# Side-chain swaps in a minibinder for thiamine-phosphate pyrophosphorylase

The target is thiamine-phosphate pyrophosphorylase from Sphingomonadaceae.

Target sequence: MLPRQTLFTDERMGDALLPAIERLPRGSGVVLRHDRLSREARRALAERIAALARDKGLILSVAGDMALARHVGAAMVHRPESDPGGLPFSLPVHDEEEARAAADRGAALVYVSPVHPTRSHPGAPALGEAEAIRLARLSGCPAIALGGMTADRYAAIEKDFAGWAAISAFM

Starting binder sequence: NKFDNVKEMTIEEIFQLAKSLFEKGKFKELIELLEKVLKDYDFEKKEDKSMFKFAYEMVLEDYEYYEKYNQ

In silico complex, binder last:
């Protein structure tokens, strides 16, 4: 079962990160990013988050690093840096070219963004709901709505997406 | 001020109020709440303060962007 809501981690969360993960409902997703950490610090954080995910019933994805994803037993790798080697992977989708590429690569999941205006994508105008839905369908796999999302905004498009994601303290 | 009583509230009550305002898109009111909490509340745990600081920073960024595209 795919998560209805997914937290993308952000280095600005600091001490708030682990408590925010602990507040997530069972079955929620976490995508560990934190790419600016040293290798050792990122591995330690991944291990702590993986332990929480096992305890709380969360679905963990690790961005980029396939070996780290496997080491912590992540369910998925997001934007794999190398051949995922059978591990399910997810890809971002911002436009038609990326949607078709996700389909061609056999992505298990896509994150379509930005659905609504957000500072996380300051250089790109929001897709809007209609375009986000079109891209989700074009990707040929389940899609999660990202970018300017709240639970209320997700309700408007929940029939067209598997879930929503955000960088937020209020999930 | 609508939020003068934050010192009388628990962290959980404040969090649930903030979450409700966020989910309803009441960002101006949310900013007012978060500013009051960060100014006046005596946090027992630094993690709670960090959470409200992060929430405030994100909402300020999104509110500026929101005002531009969603008025």
């Amino acid at each position: 079962m795919l998560p209805r809501q997914t937290l993308f981690t952000d280095e600005r969360m600091g001490d708030a990160l682990l408590p925010a993960i602990e507040r997530l409902p069972r079955g929620s997703g976490v995508v560990l990013r934190h790419d600016r950490l040293s290798r050792e610090a990122r591995r330690a954080l991944a291990e702590r988050i993986a332990a929480l995910a096992r305890d709380k019933g969360l679905i963990l994805s690790v961005a980029g690093d396939m070996a780290l994803a496997r080491h912590v037993g992540a369910a998925m790798v997001h934007r794999p840096e190398s051949d995922p080697g059978g591990l399910p992977f997810s890809l971002p989708v911002h436009d038609e070219e990326e949607a078709r590429a996700a389909a061609d690569r056999g992505a298990a999941l896509v994150y379509v963004s930005p659905v609504h205006p957000t500072r996380s994508h300051p250089g790109a105008p929001a897709l809007g709901e209609a375009e986000a839905i079109r891209l989700a369908r074009l990707s040929g796999c389940p899609a999660i709505a990202l970018g300017g999302m709240t639970a209320d905004r997700y309700a408007a498009i929940e029939k067209d997406f598997a879930g929503w994601a955000a960088i937020s303290a209020f999930m | 001020n609508k939020f003068d009583n934050v010192k009388e509230m628990t962290i959980e009550e404040i969090f649930q109020l903030a979450k409700s305002l966020f989910e309803k898109g009441k960002f101006k009111e949310l900013i007012e709440l978060l500013e009051k909490v960060l100014k006046d509340y005596d946090f027992e745990k630094k993690e709670d303060k960090s959470m409200f600081k992060f929430a405030y920073e994100m909402v300020l960024e999104d509110y500026e962007y929101y005002e531009k595209y969603n008025q």

All structures and binding effects described here were predicted by computation, and none was measured in a laboratory.

## 1. M51V

The M51V mutant ranked higher than the starting design. In binder helix 4, methionine had rested against target R23, whereas valine lay against target P19, and binder F54 picked up target A16. A short, branched side chain may have let the helix sit closer to this small nonpolar patch. The mutant became the parent, the best design so far and the basis for further swaps.

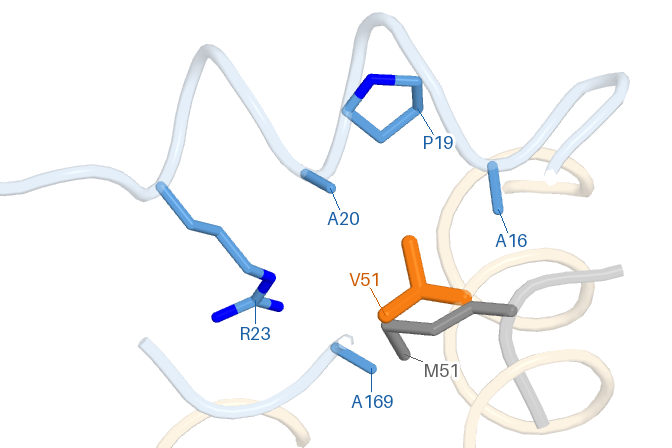
M51V near target A16, P19 and R23, with the old side chain in gray, the new one in orange and target residues in blue. These views use one predicted model apiece and draw its polar contacts as dashes; the text goes by what most predictions agree on, which may be fewer bonds.

## 2. E23N

E23N left the ranking about level with the parent. The glutamate, in binder helix 2, had sat near the like charge of target D152. Asparagine removed that pairing, touched target A151 and hydrogen-bonded to its backbone, while its own backbone bonded to that of D152. These changes looked favorable but brought no net benefit, and the swap was set aside.

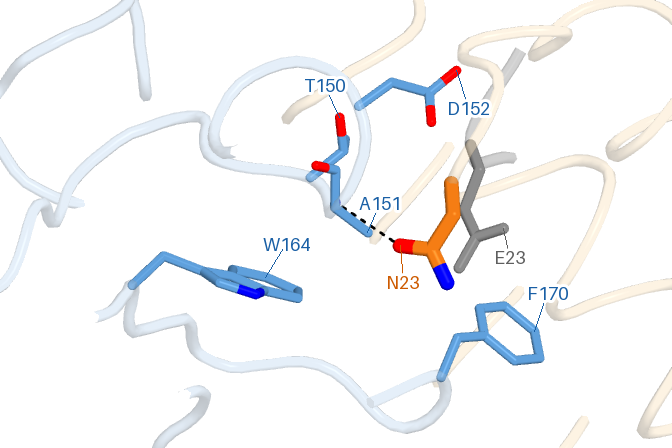
E23N beside target T150, A151 and D152.

## 3. F54Y, V59L and E61Q

Together, F54Y, V59L and E61Q, all in binder helix 4, lowered the ranking. Tyrosine 54 gained a hydrogen bond to target D10 but gave up phenylalanine's contacts with target A16 and A169. Leucine 59 lost valine's hold on target F170, and glutamine 61 reduced a salt bridge with target R12 to a hydrogen bond. Any of these could have been costly, and none was kept.

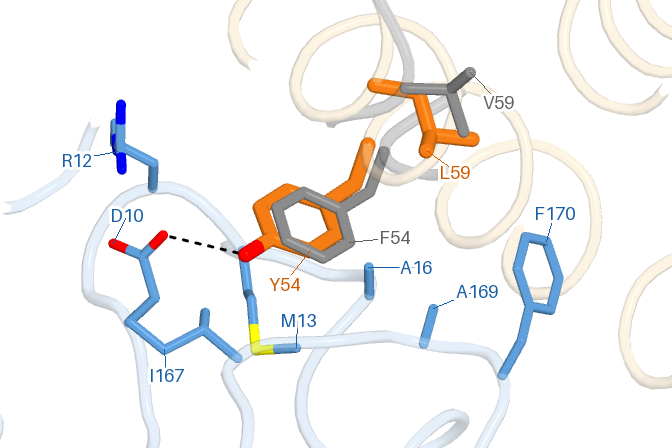
F54Y and V59L among target D10, R12, M13, A16, A169 and F170.

## 4. I11V, A18L and V59A

The mutant combining I11V, A18L and V59A ranked below the parent. In binder helix 2, valine 11 only grazed target R23, and leucine 18 met target F170 as alanine had. Alanine 59, in helix 4, no longer reached F170. Crowding at 18 or lost packing at 59 might have outweighed a new salt bridge from binder E64 to target R119, but the effects could not be separated. The parent stayed.

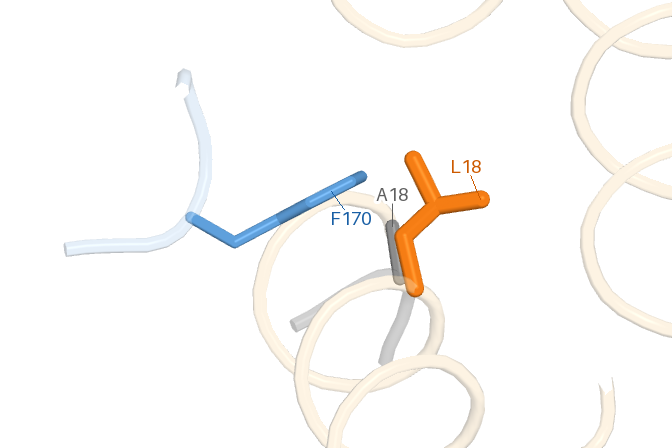
A18L next to target F170.

## 5. F22H

F22H ranked lower and was dropped. Histidine, in binder helix 2, still touched target T150 and F170, while binder M58 lost target S168 and F170. The smaller, more polar ring probably suited this partly nonpolar surface less well than phenylalanine, even with the same neighbors.

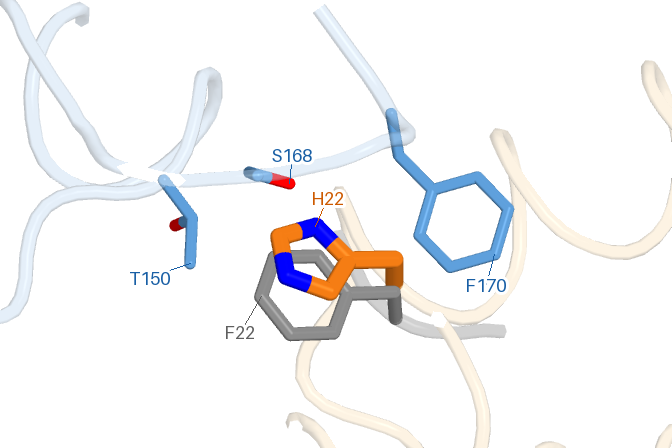
F22H with target T150, S168 and F170.

## 6. S50A

S50A ranked higher and gave the next parent. Both serine and alanine, in binder helix 4, lay against target D15 and A16, so the contacts did not explain the gain. Alanine favors helices and has no hydroxyl to strip of water on binding, and either property may have helped.

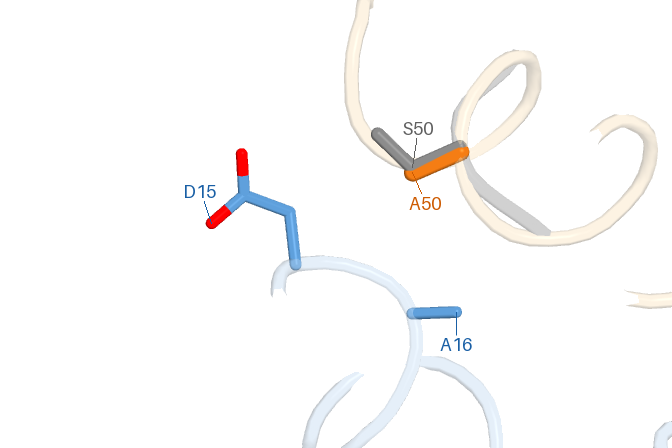
S50A against target D15 and A16.

## 7. A18G, E23N and Y66E

With A18G, E23N and Y66E, the ranking rose. In binder helix 2, glycine 18 barely brushed target F170, and asparagine 23 again replaced the charge near target D152 with hydrogen bonds along target T150 to D152. In helix 4, tyrosine 66 had had no stable partner, but glutamate touched target P117 and formed a salt bridge with target R153. Binder F22, F27 and L34 also gained target W164, T150 and F170, respectively.

Better charge matching was a plausible reason, though E23N alone had been neutral in an earlier parent and no single swap could take the credit. All three were carried forward.

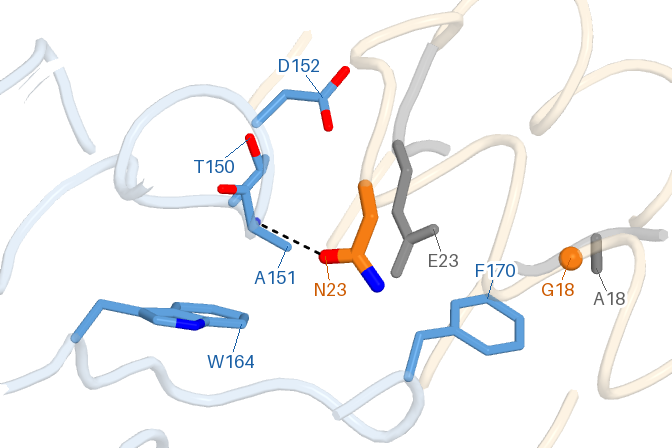
E23N and A18G near target T150, A151, D152 and F170.

## 8. F15V

The F15V mutant outranked the parent and replaced it. Valine, in binder helix 2, kept phenylalanine's contacts with target R23 and F170. Binder F22 now reached target M171, binder V51 reached F170, and binder K19 moved its hydrogen bond from the backbone of M171 to that of R23. Although binder F54 lost target A16, removing the bulky ring may have let the surrounding side chains settle more closely around F170.

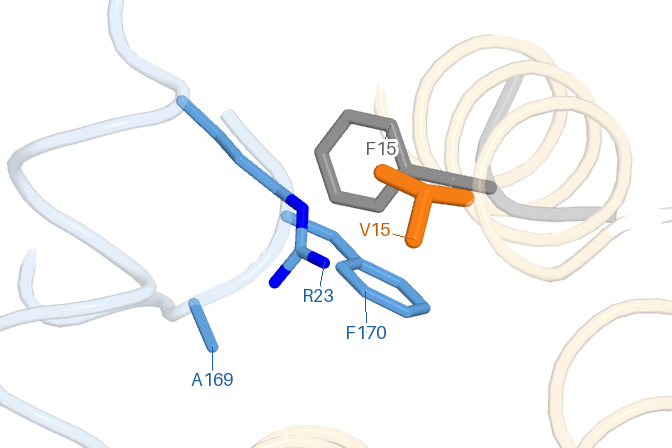
F15V beside target R23, A169 and F170.

## 9. F54M

F54M ranked far lower, so phenylalanine was retained. Methionine, in binder helix 4, still met target R12 and M13 but exchanged target S168 for A16. Binder V15 and V51 both lost target F170, and binder D62 traded its hydrogen bond to the backbone of target R119 for a salt bridge with R12. The rigid, nonpolar ring seemed to position the helix in a way that a flexible chain could not.

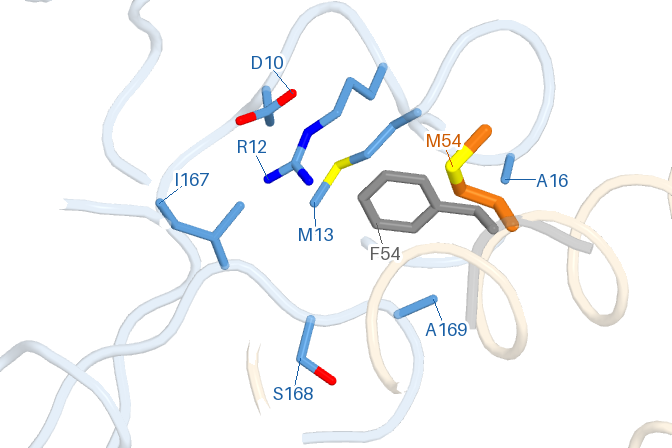
F54M among target R12, M13, A16 and S168.

## 10. F22L, E66R and Y69Q

The combination of F22L, E66R and Y69Q ranked lower and was discarded. In binder helix 2, phenylalanine 22 had nestled among target T150, W164, S168, F170 and M171, a pocket that leucine only skimmed. In helix 4, arginine 66 put a like charge beside target R153 where a salt bridge had been. Glutamine 69 lost tyrosine's contact with target P117 and its hydrogen bond to the backbone of target A126. Each swap removed something plausibly useful, so the blame could not be apportioned.

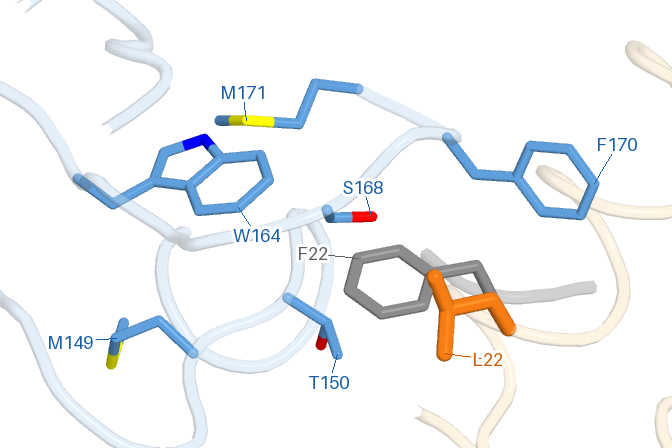
F22L with target T150, W164, S168, F170 and M171.

## 11. M58D

M58D ranked about the same as the parent, which stayed in place. Methionine, in binder helix 4, had leaned on target I167, whereas aspartate formed a salt bridge with target R12. Binder E61 also gained a salt bridge with target R119. Charge pairing may have offset the lost nonpolar contact, suggesting that this position tolerated quite different chemistries.

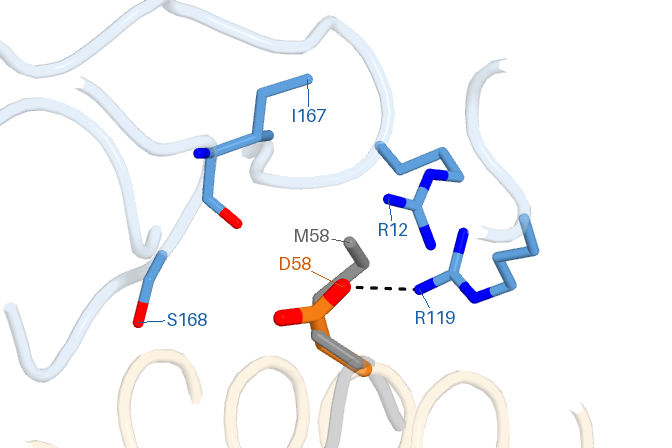
M58D near target R12, R119, I167 and S168.

## 12. N23V

After N23V, the ranking fell far below the parent's. Valine, in binder helix 2, made backbone-to-backbone hydrogen bonds with target A151 and D152, but its side chain could not hydrogen-bond as asparagine's can. Binder F22 lost target T150 and M171, and binder V15 lost target F170. A branched, nonpolar group probably fitted poorly against this polar backbone and unsettled its neighbors. Asparagine was kept.

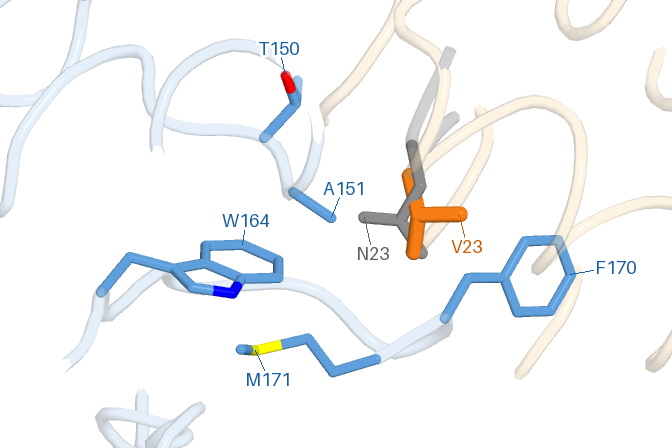
N23V near target T150, A151, F170 and M171.

## 13. Y65W

Y65W made little difference to the ranking and was not adopted. Tyrosine, in binder helix 4, had lain along the target loop at P117, T118 and R119, while tryptophan touched only R119. Binder E66 lost target P117 and R153, but binder Y63 gained target G148 and M149, and binder K46 paired with target D15. The larger ring apparently redistributed contacts without improving the fit.

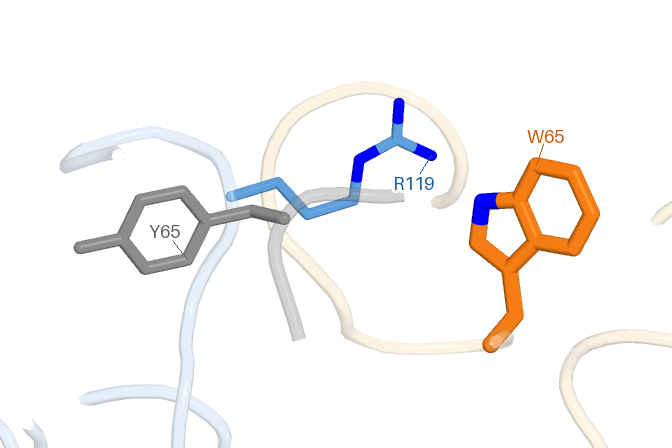
Y65W beside target R119, with the old binder laid onto the new pose.

## 14. L30A

The L30A mutant ranked lower, and the parent was kept. Leucine had reached target F170 from binder helix 3, and alanine made no lasting target contact. Binder V15 also lost F170, binder F22 lost target W164, and the salt bridge from binder E12 to target R23 disappeared. Shortening the leucine likely left a gap in the nonpolar lining around F170.

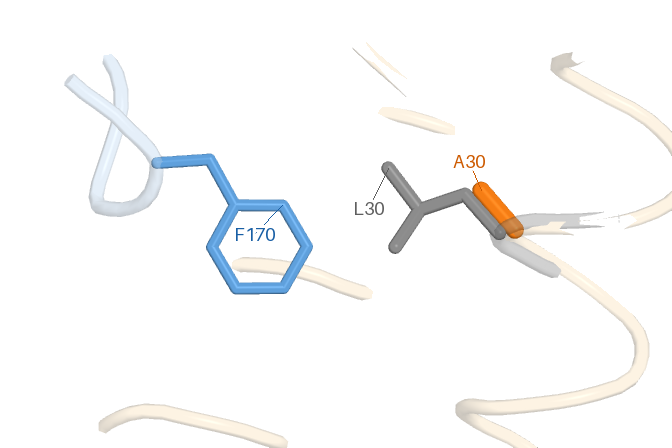
L30A facing target F170.

## 15. I11V, D48S and F52I

Swapping in I11V, D48S and F52I gave a far lower ranking. In the parent, I11 in binder helix 2 had grazed target R23, while in helix 4 D48 had formed a salt bridge with R23 and F52 had pressed on target F170. The mutant could not be placed reliably on the target, so its contacts were unknown. Losing the charge and the ring together may have undermined the fit, but no swap was isolated, and none was kept.

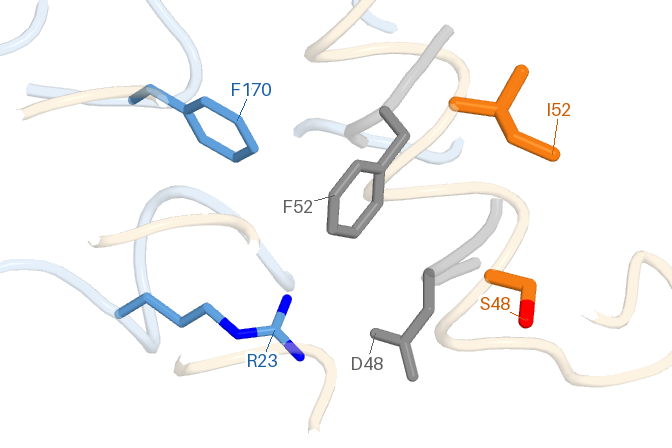
D48S and F52I near target R23 and F170, with the mutant laid onto the parent's pose.

## The final design

The best design overall was mutant 8, carrying F15V, A18G, E23N, S50A, M51V and Y66E. It ranked far higher than the start, and its interface was predicted with confidence.

Final binder sequence: NKFDNVKEMTIEEIVQLGKSLFNKGKFKELIELLEKVLKDYDFEKKEDKAVFKFAYEMVLEDYEYEEKYNQ

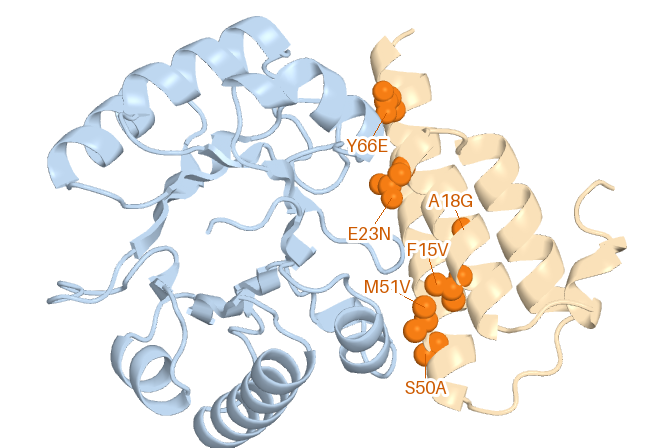
The whole final complex, with the target in pale blue, the binder in pale orange and side chains that differ from the start as orange spheres.

## What this target wants from a binder

The predictions favored a nonpolar cradle around target F170, lined by binder V15, F22, L30, L34, V51, F52 and A55. They preferred phenylalanine at binder 22 and also at 54, which lay against target R12 and M13. Leucine beat alanine at binder 30, while smaller side chains did better at 15, 50 and 51.

Around this core, the favored design set binder N23 against the backbone of target T150 to D152, and binder Y65 and Y69 against target P117. Acidic binder residues met target arginines: E12 and D48 with R23, E61 with R12, and E66 with R153. Swaps that removed these acids were tried only in combination, so their individual worth remained uncertain. Binder 58 accepted aspartate and 65 accepted tryptophan, without gain.

The predictions argued most strongly against methionine at binder 54, valine at 23 and the combined swaps at 11, 48 and 52, and plainly against histidine at 22 and alanine at 30. A new hydrogen bond or salt bridge did not by itself ensure better predicted binding.